# Tuning an antibody Fv against ribosomal protein bS20

The target is bS20, a protein of the small ribosomal subunit, from Erysipelothrix sp.

Target sequence: MAVIASRKKQVRKNVKKTHHNKHLKSSIRTNVNNFNNAVLANDTELAHQAYKEATKLLDKSVSKNVHNKNFVNRKKSALRKAYNELT

Starting Fv, heavy and light variable domains: VH: EVQLVESGGGLVKPGGSLRLSCAASGFTFSDFHMHWVRQAPGKGLEWVSSITRSGLFKYYADSVKGRFTISRDNSGNSLFLQMNSLRVEDTAVYYCARFPRGGPYPTEEDRSGNWGQGTLVTVSS VL: QSVLTQTPSASGTPGQRVTISCSGSRSNIGAFYVYWFQQFPGAAPQLLIYRNDLRASGVPARFSGSKSDTSASLAISGLRSEDEAHYYCAAADSSLRQIVFGGGTKVTVL

Computed backbone of the complex, before any changes:
């Protein structure tokens, strides 16, 4: 039946979206951790690479409704302040 | 001439407190991350704590977390280590140090002046 | 004990080459710059090598650093009696979020 088939398709899309959102959150954590370790090491090249990637993923998380804009803005501000430590 | 001079070491009983100071001169202190490194008698070097150039981030060895607090006063060219709840195993010479910066443009670094001469902390009953 | 594993001692006669190893992991030497420090008896450490292989100003050219994978090496070519000291490697570590040192290598000139 079309309704049953449509519901099965929506369940598969929801599982895929949930898995993608977990990967996005995990990637954000990884790059924020990479950035914090680069700050400890005082390695501005590693910090720059991780800062760019973390910022990009944080912005993506707003457009994917994984994180709200206020949370992302606070995180980006904290990352920018820490990045300025190295320059 | 770059100099780092530690002070505030001494004899203290277990559970006591000490505040170490490090006076910096001959360089722009506020441009540098700063570190405390210790060396127990007859032993190797052990990292204790680090602080970023503005003081925004602070890092601690697991053995000192919750007991030691690193801080800095950039206008007074000074680095500090507040040591509370001292233990016998904290007995060491404590060095103030700056490490070379990383990044795409390596700076020239001198072999001398990056470490102070150390201040001895003895924790004994 | 030490996160970075160094050979505990090394020795040679004047003029010989001595190599000191420093073994770590992907979370430290594999990811971050390696430093080498020289410490004479009774003195504070001094910077010897930074950024894996750059000599600090004032360090003789007979000292060289290298890094491969998760290990670092310090070589002293043309060993001299004044090279008798302890040598320490160091790096940041991402797993511990700390700076880690090797246990040190005592170099003896015979």
């Amino acid at each position: 039946m079309a309704v049953i088939a449509s519901r099965k398709k929506q369940v598969r899309k929801n599982v895929k979206k949930t898995h993608h959102n977990k990967h996005l959150k995990s990637s954000i954590r990884t790059n924020v951790n990479n950035f914090n370790n680069a700050v400890l090491a005082n390695d501005t090249e590693l910090a720059h690479q991780a800062y760019k990637e973390a910022t990009k993923l944080l912005d993506k998380s707003v457009s994917k409704n994984v994180h709200n804009k206020n949370f992302v803005n606070r995180k980006k501000s904290a990352l920018r302040k820490a990045y300025n430590e190295l320059t | 001439e770059v100099q780092l001079v530690e002070s505030g070491g001494g004899l203290v009983k277990p559970g006591g407190s000490l505040r170490l100071s490090c006076a910096a001169s001959g360089f722009t202190f506020s441009d540098f991350h700063m570190h405390w490194v210790r060396q127990a008698p007859g032993k190797g070097l052990e990292w204790v704590s680090s602080i970023t150039r503005s003081g925004l981030f602070k890092y601690y060895a697991d053995s000192v977390k919750g007991r030691f607090t690193i801080s800095r006063d950039n206008s007074g060219n000074s680095l500090f280590l507040q040591m509370n709840s001292l233990r016998v195993e904290d007995t060491a010479v404590y060095y103030c140090a700056r490490f070379p910066r990383g990044g795409p443009y390596p700076t020239e670094e001198d072999r001398s002046g990056n470490w102070g001469q150390g201040t001895l902390v003895t924790v004994s009953s | 004990q030490s996160v970075l594993t160094q050979t505990p001692s090394a020795s040679g006669t004047p003029g010989q080459r001595v190599t000191i190893s420093c073994s770590g992991s992907r979370s430290n030497i594999g990811a971050f710059y390696v430093y080498w420090f020289q410490q004479f008896p009774g003195a504070a450490p001094q910077l010897l090598i930074y950024r894996n292989d750059l000599r600090a100003s004032g360090v003789p050219a007979r000292f060289s650093g290298s890094k491969s994978d998760t290990s670092a090496s310090l070589a002293i070519s043309g060993l001299r009696s004044e090279d008798e000291a302890h040598y320490y490697c160091a790096a940041a570590d991402s797993s511990l979020r700390q700076i880690v040192f090797g246990g040190g290598t005592k170099v003896t000139v015979l």

The site on the target comprises a helical stretch from Asn33 to Ala41, a loop at Asn42 and Asp43, the next helix through Leu46, and the C-terminal end from Lys81 to Thr87. Numbering is sequential along each chain, and binder residues are labelled heavy or light. All structures and binding effects here are model predictions, so experiments might show something different.

## Trial 1

With heavy H33T and light F32T, the predicted interaction with the target suffers badly. Heavy His33 normally hydrogen-bonds to the backbone of target Val39 and touches Asn42, while light Phe32 covers target Asn37, Ala41 and Leu46. The variant cannot be placed reliably. Losing the phenyl ring's broad surface is a plausible cause, though either change could contribute.

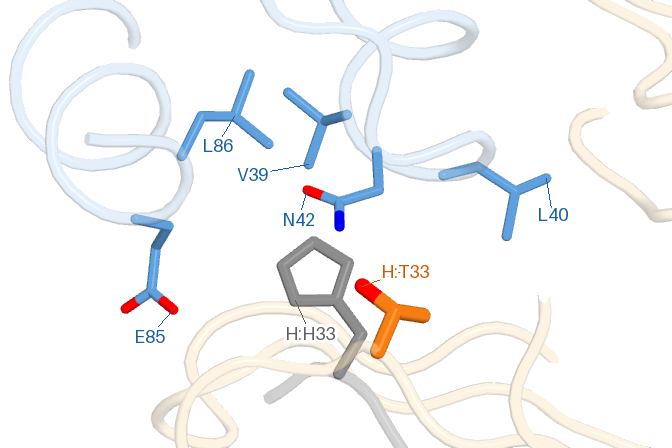
Heavy H33T near target Val39, Leu40 and Asn42, with the old side chain gray, the new one orange and target residues blue. Throughout, dashed lines are the polar contacts of just the one model drawn; the text counts only contacts that most of the models share.

## Trial 2

As a variant of the working design, heavy S54D with light R97Y is predicted to be a much weaker binder. Heavy Ser54 hydrogen-bonds to target Glu85, and light Arg97 to target Asn33. No dependable pose emerges, but I suspect that an aspartate beside Glu85 is repelled. The rigid tyrosine may also fit poorly.

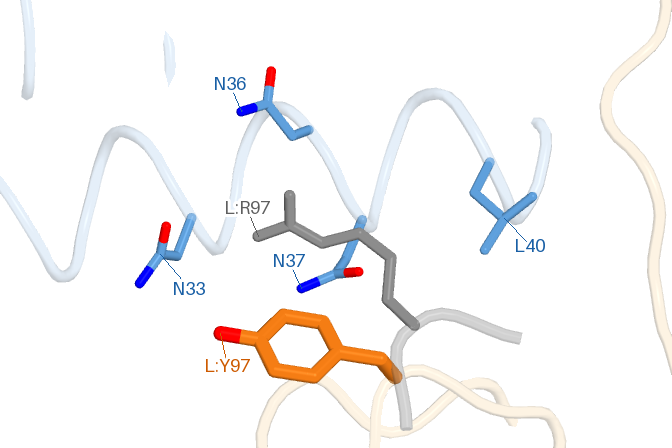
Light R97Y beside target Asn33, Asn36, Asn37 and Leu40.

## Trial 3

Against the target, heavy T52V with heavy F57V makes for a worse binder in the model. In CDR-H2, heavy Thr52 hydrogen-bonds to target Glu85, and heavy Phe57 lies against Ala82 and Glu85. The new pose is uncertain. Valine keeps threonine's shape without its hydroxyl and is much shorter than phenylalanine, so either change could loosen this loop's hold.

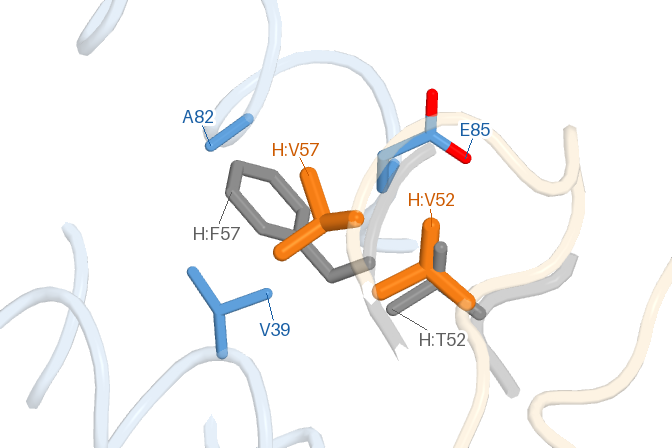
Heavy T52V and F57V with target Val39, Ala82 and Glu85.

## Trial 4

In the variant with heavy R53K and light R97S, the computed binding is about as strong as in the working design. Heavy Lys53 keeps the hydrogen bonds to target Glu85 but gives up arginine's bonds to the backbone of Asn84 and Thr87. Light Ser97 bonds to target Asn37 instead of Asn33. Both positions seem to tolerate another polar residue, and the starting design stays.

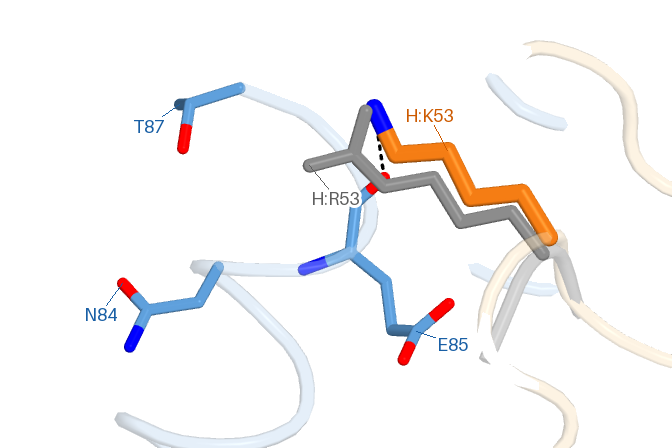
Heavy R53K beside target Asn84, Glu85 and Thr87.

## Trial 5

Heavy Y59S with light Y35W is expected to lower affinity sharply. Heavy Tyr59 rests its ring on target Leu40 and bonds to the backbone of Asn36, and serine is probably too short to do both. Light Tyr35 only grazes target Ala41, but tryptophan might crowd its surroundings. Without a trustworthy pose, these remain guesses.

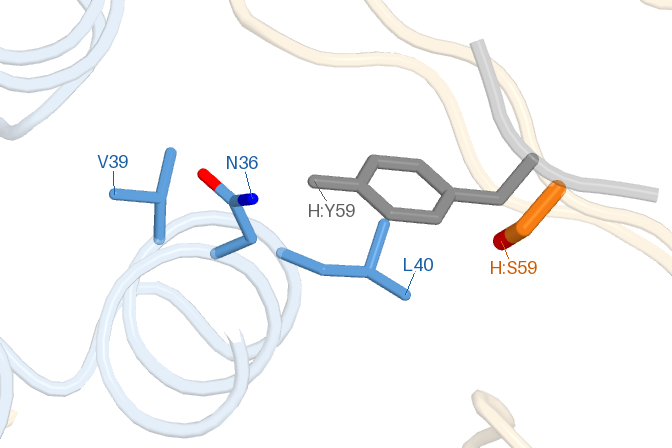
Heavy Y59S with target Asn36, Val39 and Leu40.

## Trial 6

With heavy G103F and light F32N, the modelled interaction suffers severely. Heavy Gly103 has no stable contact with the target, though a phenylalanine could disturb CDR-H3. Light Asn32 puts a small amide where the ring covers target Ala41 and Leu46. The binding mode is unresolved, but as in trial 1, a drop accompanies the loss of that ring.

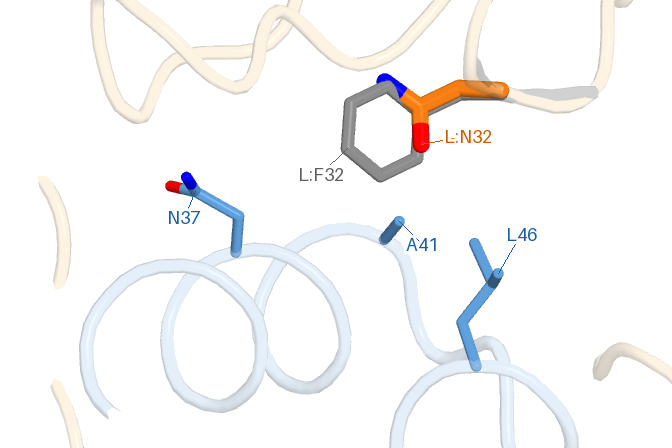
Light F32N, overlaid on the earlier design's pose, with target Asn37, Ala41 and Leu46.

## Trial 7

Relative to the working design, heavy S54R with light Y35N is predicted to be a stronger binder. Heavy Arg54 keeps the backbone hydrogen bond to target Glu85 and trades serine's side-chain bond for packing along Asn84 and Glu85. Heavy Arg53 now also leans on target Thr87, while light Asn35 makes no persistent contact. A long, positive side chain should suit the acidic Glu85, although the pairing prevents firm credit. Both changes enter the working design.

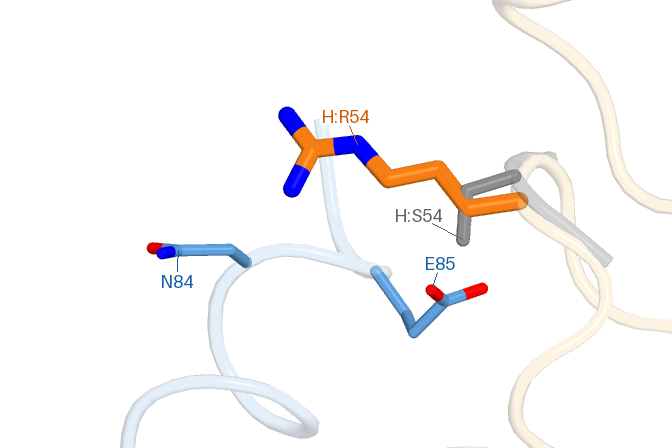
Heavy S54R next to target Asn84 and Glu85.

## Trial 8

Heavy G102H with light Q98A makes for a better predicted binder. Heavy Gly102 pairs backbone to backbone with target Asn42; histidine keeps that pairing, extends it to Thr44 and rests against Asp43. Light position 98 just brushes target Leu40 before and after, and light Ser94 loses its backbone bond to Asn37. The added contacts point to the histidine as the likelier contributor. Both changes are carried forward.

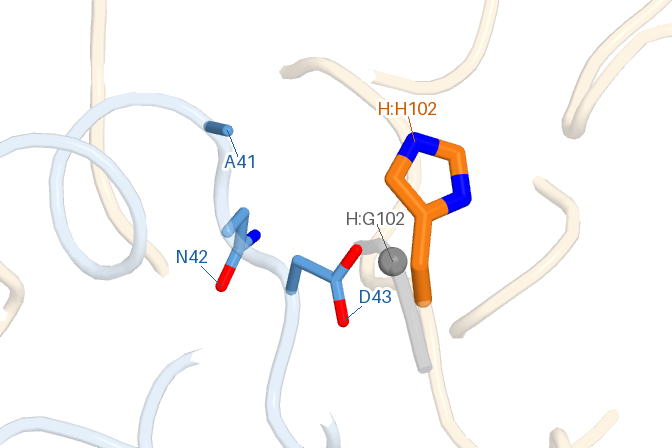
Heavy G102H at target Ala41, Asn42 and Asp43.

## Trial 9

In the heavy R101H and H102W variant, the modelled binding is far weaker than in the working design. Heavy His101 keeps arginine's contact with target Asn42 but not Thr44. Heavy Trp102 bonds to and lies against target Ala41, abandoning Asn42 through Thr44. The whole pose shifts, and despite some new CDR-H2 contacts, heavy Arg53 loses bonds to target Asn84 and Glu85, and heavy Tyr59 to Asn36. The indole may be too large for the original arrangement.

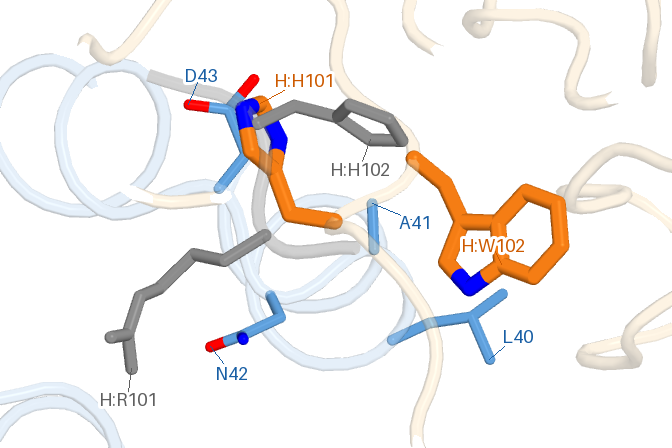
Heavy H102W and R101H, with the old binder overlaid on the new pose, near target Leu40, Ala41, Asn42 and Asp43.

## Trial 10

Heavy T52Y with heavy P100L is expected to reduce affinity greatly. Heavy Thr52 bonds to target Glu85, and the backbone of heavy Pro100 to target Asn42. The model finds no convincing placement. Tyrosine probably cannot put its hydroxyl where threonine's sits, and removing the proline may relax the shape of CDR-H3.

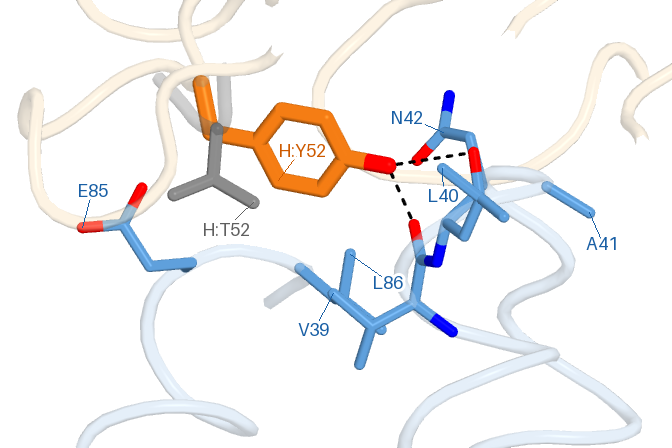
Heavy T52Y among target Val39, Leu40, Asn42 and Glu85.

## Trial 11

With heavy S50R and light D93L, the computed interaction suffers heavily. Heavy Ser50 only skims target Leu40, and light Asp93 only skims Asn37, so lost contacts hardly explain it, and the variant's pose is unreliable. Arginine may force bulk and charge against the hydrophobic Leu40, or the aspartate may help shape CDR-L3.

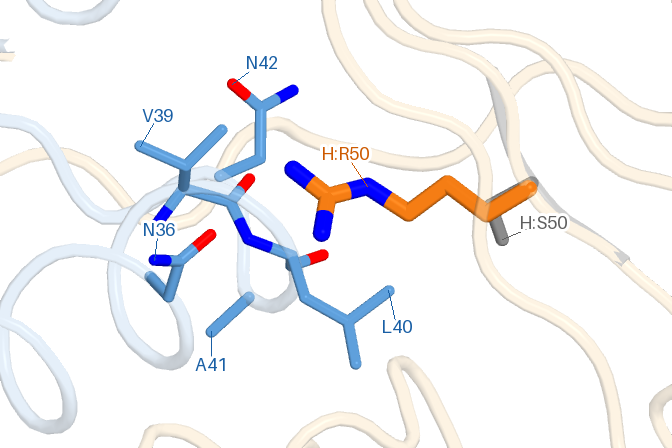
Heavy S50R, overlaid on the earlier design's pose, near target Val39, Leu40 and Ala41.

## Trial 12

As a variant of the working design, heavy R101E with heavy G103E is predicted to bind more weakly. Heavy Glu101 keeps target Asn42 but loses Thr44, which heavy Glu103 now contacts. In CDR-H2, heavy Arg53 loses bonds to target Asn84 and Glu85, while heavy Arg54 gains one to Asn84. Adding negative charge near target Asp43 and Glu45 is a likely cost.

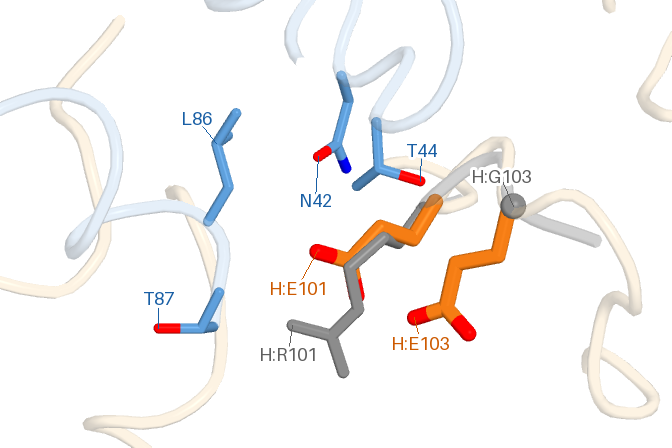
Heavy R101E and G103E with target Asn42, Thr44, Leu86 and Thr87.

## Trial 13

Against the target, heavy H33M with heavy F57L makes for a better binder in the prediction. Heavy His33, by now just touching target Asn42, gives way to a methionine lying across Val39 and Leu40. Heavy Leu57 retains the ring's contacts with target Val39 and Ala82 but drops Phe35. Heavy Tyr59 also reaches Val39, and the backbones of heavy Gly55 and Leu56 gain bonds to target Glu85. Flexible nonpolar side chains may let this region seat more closely. The working design takes both changes.

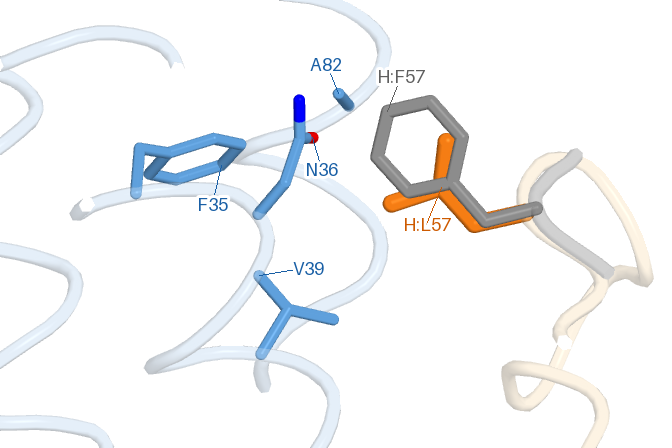
Heavy F57L with target Phe35, Asn36, Val39 and Ala82.

## Trial 14

In the light N35Y and A92V variant, predicted binding is about as strong as in the working design. The restored light Tyr35 grazes target Ala41 again, and light Val92 adds Leu40 to alanine's contact with Ala41. Perhaps offsetting this, heavy Tyr59 loses target Val39 and light Ser94 no longer rests on Asn37. Neither change is kept. That tyrosine returns so quietly hints that Arg54 mattered more in trial 7.

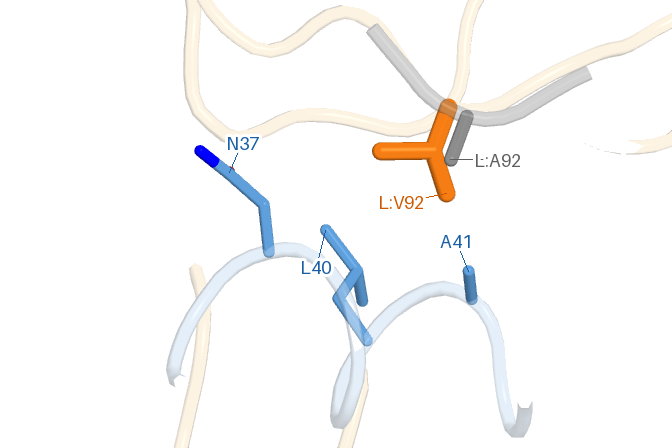
Light A92V beside target Asn37, Leu40 and Ala41.

## Trial 15

Heavy Y59K with light A98V is expected to lower affinity steeply. Heavy Lys59 still lies against target Leu40 but loses Val39 and the bond to the Asn36 backbone. Light Val98 meets Leu40 more fully than alanine does, while light Arg97 loses target Asn33 and Asn36. Together with trial 5, this suggests that heavy position 59 needs tyrosine's combination of ring and hydroxyl.

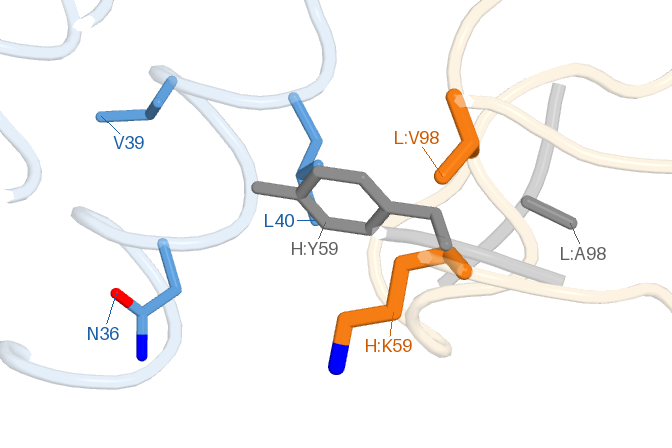
Heavy Y59K and light A98V with target Asn36, Val39 and Leu40.

## Trial 16

With heavy S50N and light F32L, the predicted interaction suffers. Heavy Asn50, like serine, only skims target Leu40. Light Leu32 loses target Asn37 and scarcely reaches Ala41 and Leu46. Light Ser94 and Arg97 also lose contacts, and around target Leu40, heavy Trp47 and light Ala92 take over from heavy Met33. Hydrophobicity alone seems insufficient at light position 32; the ring's breadth probably matters.

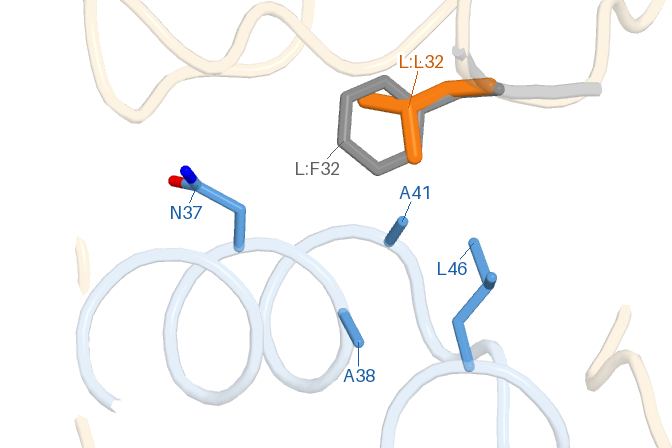
Light F32L facing target Asn37, Ala38, Ala41 and Leu46.

## Trial 17

Compared with the working design, heavy M33P with light R97Q is predicted to be about equally effective. Heavy Pro33 touches target Asn42 instead of Val39 and Leu40, and light Gln97 keeps only glancing contacts where arginine bonds to Asn33 and Asn37. Heavy Arg53 loses its bond to target Asn84, and heavy Tyr59 its contact with Val39. The contacts do not explain why these losses cost so little. The working design stays.

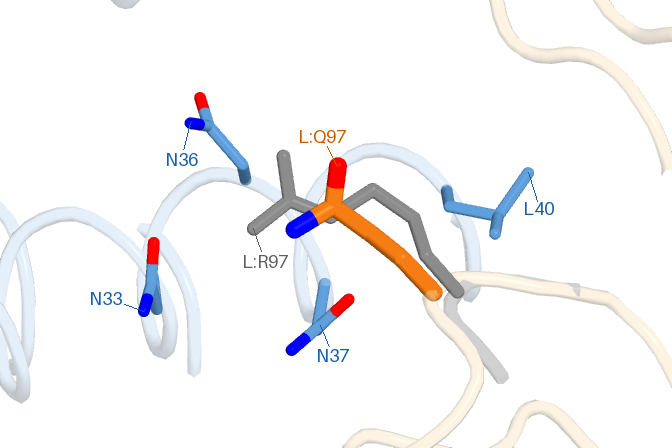
Light R97Q near target Asn33, Asn36, Asn37 and Leu40.

## What this target wants

The best design comes from trial 13 and carries heavy H33M, S54R, F57L and G102H with light Y35N and Q98A. It is predicted to bind far better than the start, with a confidently modelled interface.

Final sequence: VH: EVQLVESGGGLVKPGGSLRLSCAASGFTFSDFMMHWVRQAPGKGLEWVSSITRRGLLKYYADSVKGRFTISRDNSGNSLFLQMNSLRVEDTAVYYCARFPRHGPYPTEEDRSGNWGQGTLVTVSS VL: QSVLTQTPSASGTPGQRVTISCSGSRSNIGAFYVNWFQQFPGAAPQLLIYRNDLRASGVPARFSGSKSDTSASLAISGLRSEDEAHYYCAAADSSLRAIVFGGGTKVTVL

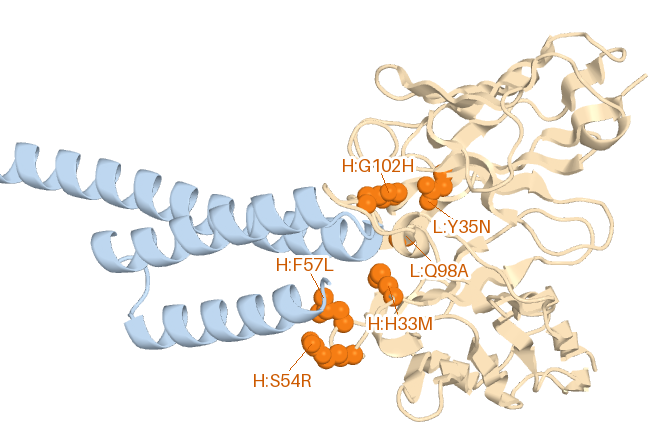
The final complex, with the target pale blue, the binder pale orange and side chains that differ from the start as orange spheres.

Because the changes come in pairs, preferences at single positions are inferences. Around target Glu85, the predictions favor hydrogen-bond donors and positive charge: a small hydroxyl at heavy 52, arginine or lysine at 53, and arginine at 54, which forms a salt bridge with Glu85 in the final model.

Over target Val39, Leu40 and Ala82, they favor tyrosine at heavy 59 and leucine at 57, supported by light Ile99. Heavy 33 suits methionine but also tolerates proline. Target Ala41 and Leu46 appear to want the phenylalanine at light 32, whereas light 97 accepts several nonaromatic polar residues. Along target Asn42 to Thr44, the favored arrangement is heavy Pro100, Arg101 and His102, holding on largely through backbone hydrogen bonds.

The predictions argue against acids at heavy 54, 101 and 103, against bulky replacements at heavy 50, 52, 102 and 103, and against giving up the rings of heavy Tyr59 and light Phe32.